# Nanobody variants against a nuclear transport factor 2 family protein

Target, a nuclear transport factor 2 family protein (possibly a single domain of it): MVSKQRVKELLKTYKEAWVNQDINKILSIFAEDGVYHERAFKKPFKGHKEIADYWKTKVCEEQSKIEFKLLNFFVCGNTVIAEWEAFFNSNIENARIHIKEVAILEIKNELIKSLREYWHSEKLPLK

Starting nanobody (numbered sequentially along the chain): EVQLVESGGGLVQAGGSLRLSCAASGFDIEGYTMYWYRQAPGKEREWVAAIFSTDNTTYADSVKGRFTISRDNSKNTVYLQMNSLKPEDTAVYYCNVDLSRFGNADLDYWGQGTQVTVSS

All structures and binding effects here are model predictions, and experiments might show something different.

1. The first variant carried T33I in the binder's CDR1, where the threonine only grazed target D53. The substitution was predicted to be advantageous, and the variant became the running best. I33 lay against target F45 and T57. Nearby, binder S53 switched its hydrogen bond from target D53 to T57, and binder T54 took up the bond to D53. A larger, nonpolar side chain probably suited the aromatic surface of F45, although the rearranged CDR2 bonds may also have contributed.

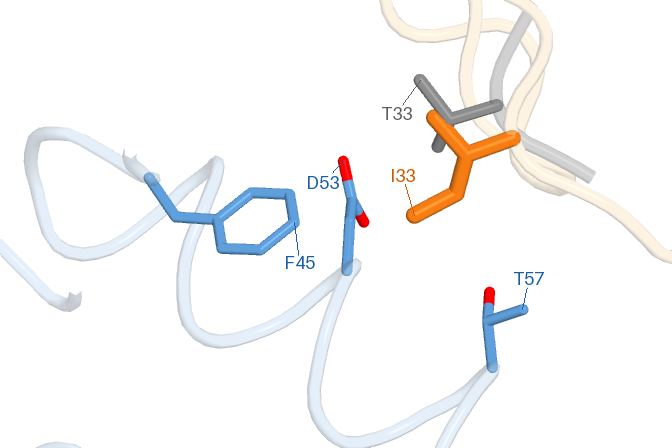
T33I with target F45, D53 and T57, showing the old side chain in gray, the new one in orange and the target residues in blue. Throughout, dashed lines are the polar contacts of just the one model drawn; the discussion ignores those that don't recur across predictions.

2. Y35M/A105D was made on top of T33I. Binder Y35, in CDR1, had rested against target K43, while A105 in CDR3 had no lasting contact with the target. This variant was a better predicted binder, so both substitutions were carried into the running best. M35 kept the contact with target K43 and also reached F45, whereas D105 stayed clear of the target. The flexible methionine may have fitted more closely beside F45, but the gain could not be assigned to either substitution alone.

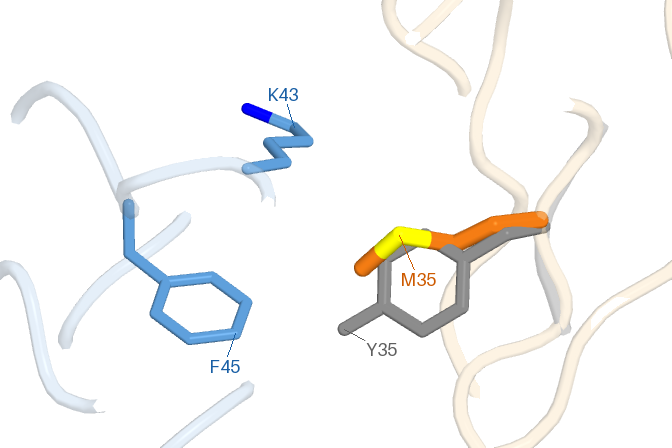
Y35M with target K43 and F45.

3. Y32V/S100G changed CDR1 and CDR3 together. Binder Y32 had leaned on target I92. S100 had touched target I92 and E93, with hydrogen bonds to E62 and E93 and another from its backbone to R39. The pair was predicted to be tolerated, with little change either way, and the running best was retained. V32 merely brushed target T57, and G100 made backbone hydrogen bonds to target R39 and E62. Since glycine has no side chain, the backbone at position 100 appeared to matter more than the serine hydroxyl.

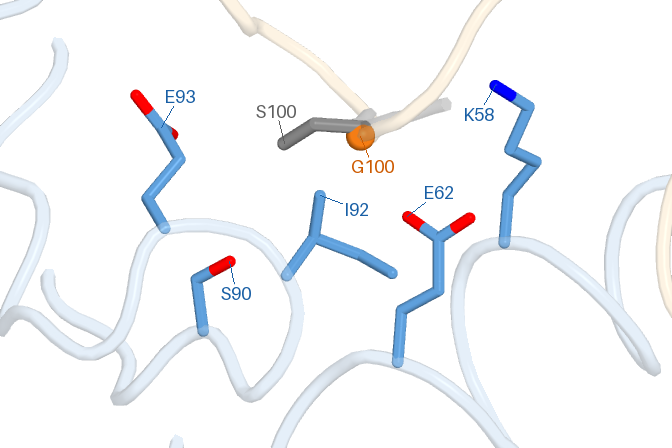
S100G with target K58, E62, S90, I92 and E93.

4. Y32V was next made alone, replacing the ring that lay on target I92. By the model, the variant was about as likely to bind as the running best, and it was not kept. The valine again made only a glancing contact with target T57. The tyrosine's contact with I92 therefore seemed dispensable. Comparison with the previous variant also suggested that S100G had been roughly neutral, with no large opposing effects hidden in the pair.

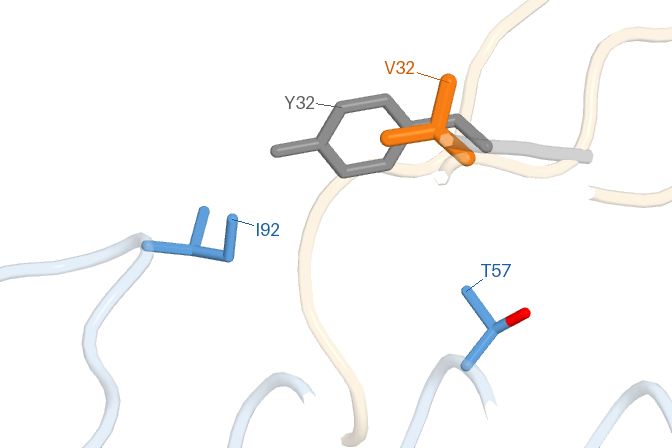
Y32V with target T57 and I92.

5. F52M/F102W replaced two binder phenylalanines. F52, in CDR2, had covered target F45, E50 and D53. F102, in CDR3, had sat among target W18, F88, I99, E117 and W119, with its backbone hydrogen-bonded to E38 and S121. The combination was predicted to be severely damaging and was dropped. The model could not place this binder on the target with confidence, so there were no new contacts to interpret. Methionine may have been a poor stand-in for a flat ring, or tryptophan too large for its pocket, but the variant did not distinguish these possibilities.

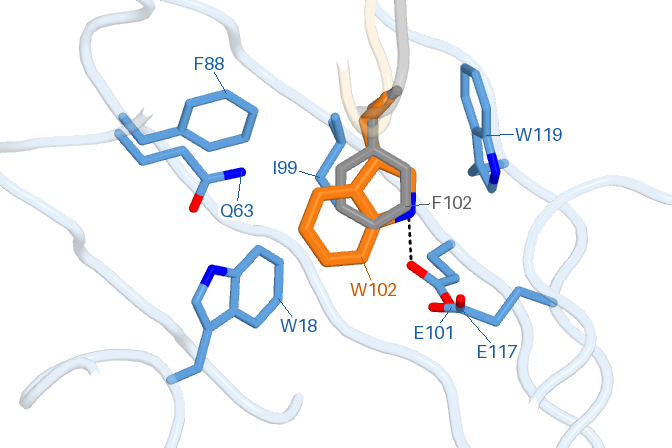
F102W with target W18, Q63, F88, I99, E101, E117 and W119.

6. R101V altered the middle of the binder's CDR3. The arginine had hydrogen-bonded to target Y14, Y36 and Y54 while lying along W18, Y54, W55, K58 and V59, and its backbone had bonded to E62. The result was a far poorer predicted binder, leaving the running best unchanged. V101 lay elsewhere, against target F88, S90 and I97, with a backbone bond to R39. Its neighbor S100 lost the hydrogen bonds to target E62 and E93 and the contact with I92, and a few new contacts from binder I33, S100 and N104 did not compensate. Arginine offers a long stalk for aromatic walls and a tip that donates hydrogen bonds to tyrosine hydroxyls. Valine has neither, which probably left the pocket unfilled and shifted the loop.

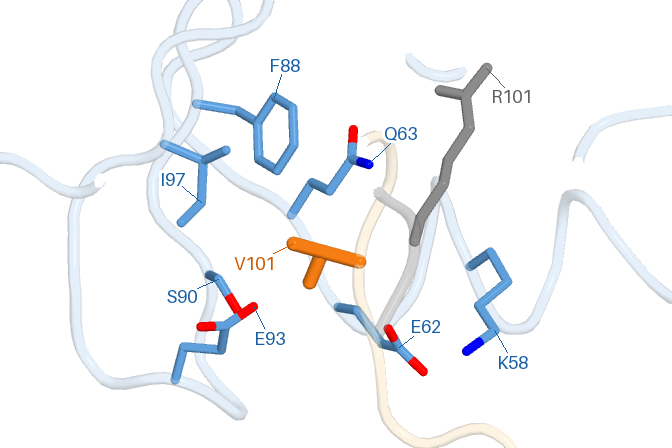
R101V with target K58, E62, Q63, F88, S90, E93 and I97.

7. N96Y was made near the base of CDR3, where the binder's asparagine had formed a hydrogen bond with target K42. The model rated this variant much less likely to bind, and it was set aside. Y96 still touched target K42 but no longer hydrogen-bonded to it, and binder M35 lost contact with target F45. Binder Y37, D108 and W110 also surrounded this lysine in the running best, so a bulky ring probably crowded a space better suited to a small polar group.

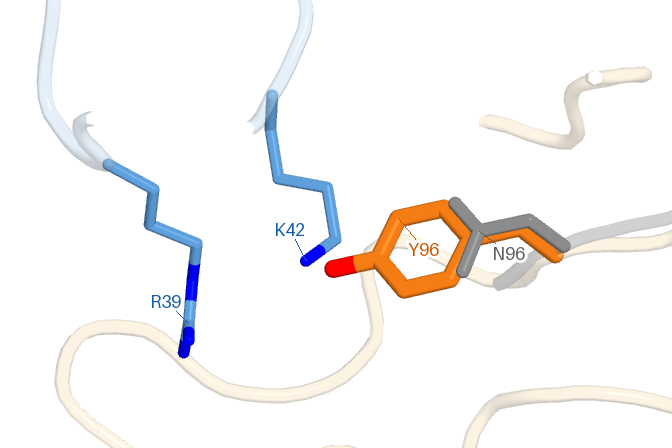
N96Y with target R39 and K42.

8. F102N put a small amide in place of the binder ring enclosed by target W18, F88, I99, E117 and W119. It was predicted to be damaging and was not carried forward. N102 still reached target F88, I99 and W119 and kept the backbone bond to E38, but it lost W18, E117 and the backbone bond to S121. Binder L99 took over contact with target I92 from Y32 and S100, and S100 lost its bond to target E93. Asparagine was probably too small and too polar for this largely hydrophobic pocket.

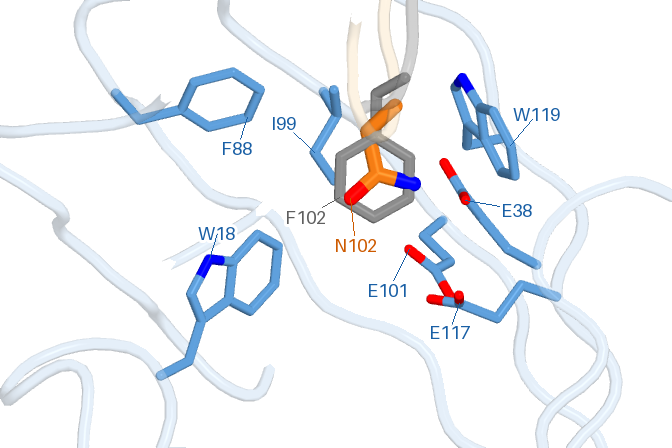
F102N with target W18, E38, F88, I99, E101, E117 and W119.

9. D98S/L107I changed both flanks of CDR3. Binder D98 had formed a salt bridge with target R39 and a backbone hydrogen bond with K58, while sitting close to the like charge of E38. L107 had rested on target E93. Together the substitutions gave a much poorer predicted binder, and neither was kept. S98 only skimmed target R39, K42 and K58, and I107 made no persistent contact. Losing the negative charge beside these basic residues was a plausible cause, though its effect was not separated from that of L107I.

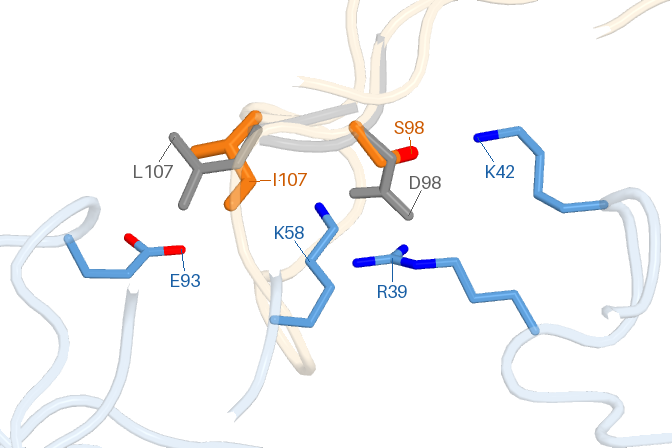
D98S/L107I with target R39, K42, K58 and E93.

10. Y32V/M35Y combined the earlier valine substitution with a return to the starting residue at binder position 35. Y32 had touched target I92, and M35 had touched target K43 and F45. The changes were predicted to be tolerated, with no clear gain or loss, so the running best stood. Y35 contacted target K43 alone, and V32 grazed T57. Binder I33 gained contact with target K58, binder S53 lay against target T57 and bonded to E61, and binder D98 was no longer close to target E38. These shifts may have offset the lost F45 contact. Because Y32V alone had been neutral, the result also cast doubt on methionine as the sole source of the gain in variant 2.

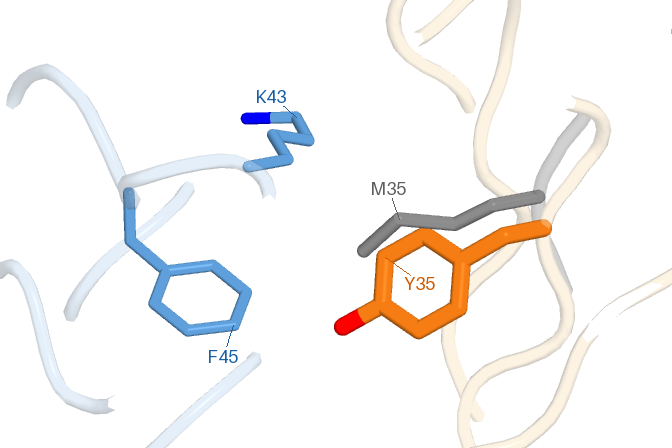
M35Y with target K43 and F45.

11. F52L exchanged the CDR2 ring that covered target F45, E50 and D53 for an aliphatic side chain. This was predicted to be highly damaging, and the variant was discarded. L52 kept target E50 and D53 but lost F45, as did binder M35. Binder S53 moved its hydrogen bonding from target T57 back to D53, binder I33 also met D53, and binder Y32 left target I92. Hydrophobicity alone did not seem sufficient here. The phenyl ring probably provided the reach and flat face needed to hold both CDRs against F45.

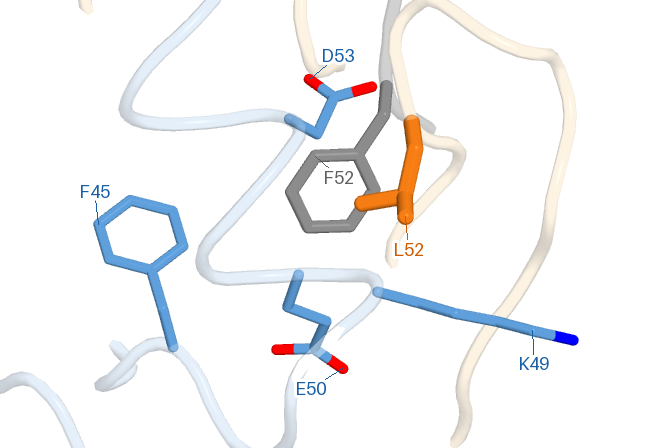
F52L with target F45, K49, E50 and D53.

12. F52Y/G103Y introduced tyrosines into CDR2 and CDR3. Binder F52 had lain on target F45, E50 and D53, and G103 had made only a backbone hydrogen bond to target R39. By the model, the variant was less likely to bind, and the running best was retained. Y52 preserved the phenylalanine's contacts and added a hydrogen bond to target E50. Y103 kept the backbone bond, lay against target R39 and made a further hydrogen bond to it. However, binder D98 lost its salt bridge with R39, and binder M35 lost target F45. Y103 may have drawn the arginine away from D98, although a cost from Y52 could not be excluded.

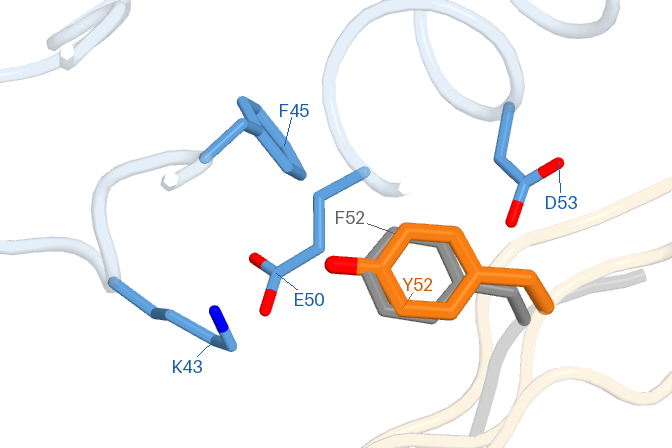
F52Y with target K43, F45, E50 and D53.

13. T58R/G103R added two positive charges to the binder. T58, in CDR2, had touched target E50, and G103 had bonded through its backbone to target R39. The variant was a far poorer predicted binder and was not adopted. No reliable bound arrangement emerged, so contacts could not explain the result. An arginine at 103 might have been crowded or repelled by target R39, but T58R could also have been responsible.

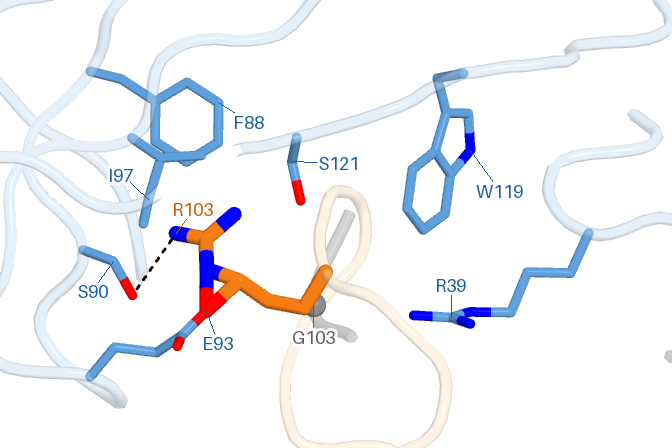
G103R with target R39, F88, S90, E93, I97, W119 and S121.

14. D98E lengthened the acidic CDR3 side chain that had paired with target R39 near E38, at a position whose backbone bonded to K58. The substitution was predicted to be tolerated but brought no clear advantage, so the aspartate stayed. E98 formed salt bridges with both target R39 and K42 and was no longer close to E38, but the backbone bond to K58 was gone. These changes may have balanced out. Taken with D98S/L107I, this suggested that the charge mattered more than the exact length of the side chain.

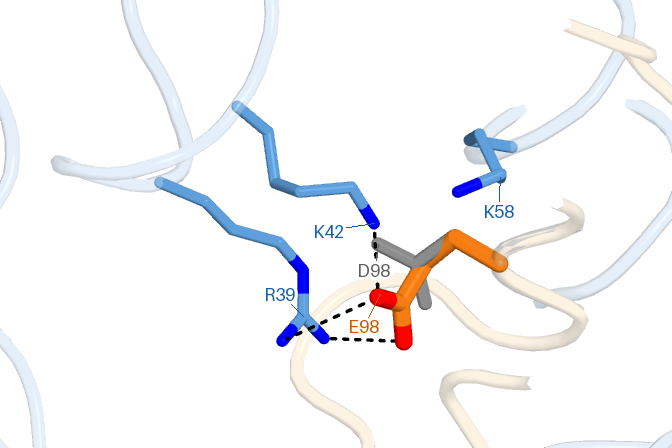
D98E with target R39, K42 and K58.

15. G103V added a branched side chain at the CDR3 glycine whose backbone bonded to target R39. It was predicted to be damaging and was not kept. V103 preserved that bond and gained contacts with target E93 and I97, but binder S100 lost its hydrogen bond to target E62 and its contact with I92. Glycine can adopt backbone angles that are unfavorable for other residues, so the valine may have distorted the loop. This would also fit the tyrosine and arginine variants at 103, although each carried a second substitution.

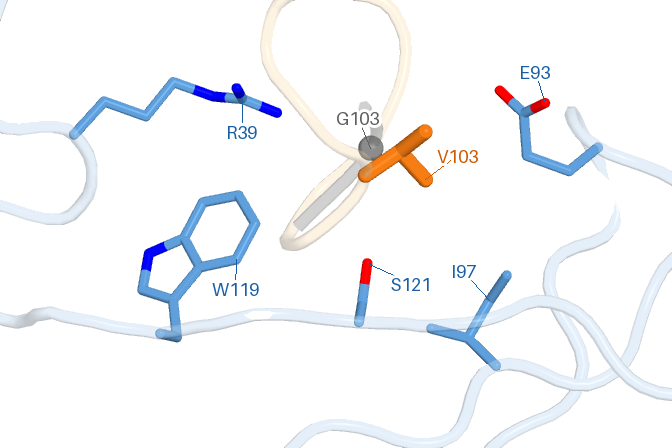
G103V with target R39, E93, I97, W119 and S121.

The best design overall was variant 2, carrying T33I/Y35M/A105D. It was a far better predicted binder than the starting nanobody, and its interface was modelled with confidence.

Final sequence: EVQLVESGGGLVQAGGSLRLSCAASGFDIEGYIMMWYRQAPGKEREWVAAIFSTDNTTYADSVKGRFTISRDNSKNTVYLQMNSLKPEDTAVYYCNVDLSRFGNDDLDYWGQGTQVTVSS

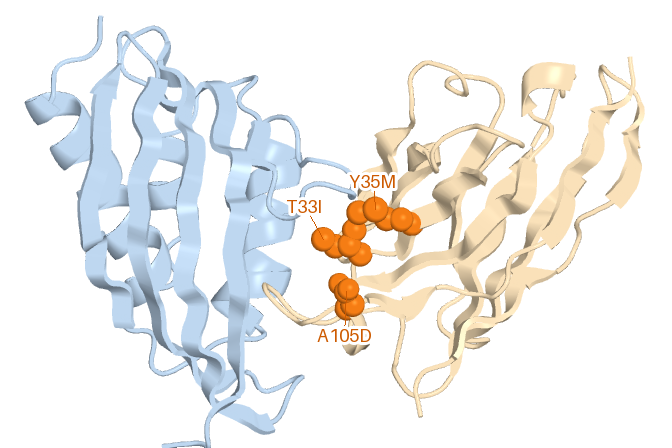
The whole final complex, with the target in pale blue, the binder in pale orange and the side chains that differ from the start as orange spheres.

Against this target, the predictions favored a binder anchored by CDR3. That meant an arginine at 101 reaching target Y14, Y36 and Y54, a phenylalanine at 102 among target W18, F88, I99 and W119, and a glycine at 103. Around target F45, they favored an aromatic ring at binder position 52, with phenylalanine the best supported, and a nonpolar isoleucine at 33. Target R39 and K42 were best met by a small hydrogen-bonding residue at binder position 96 and probably an acid, either aspartate or glutamate, at 98.

Binder positions 32, 35 and 100 accepted the alternatives tried, and the role of D105 remained unresolved. The changes to avoid, by the model, were shortening the side chain at 101 or 102, replacing the ring at 52 with an aliphatic group, and adding bulk at 96 or 103, even where the new residue made contacts of its own.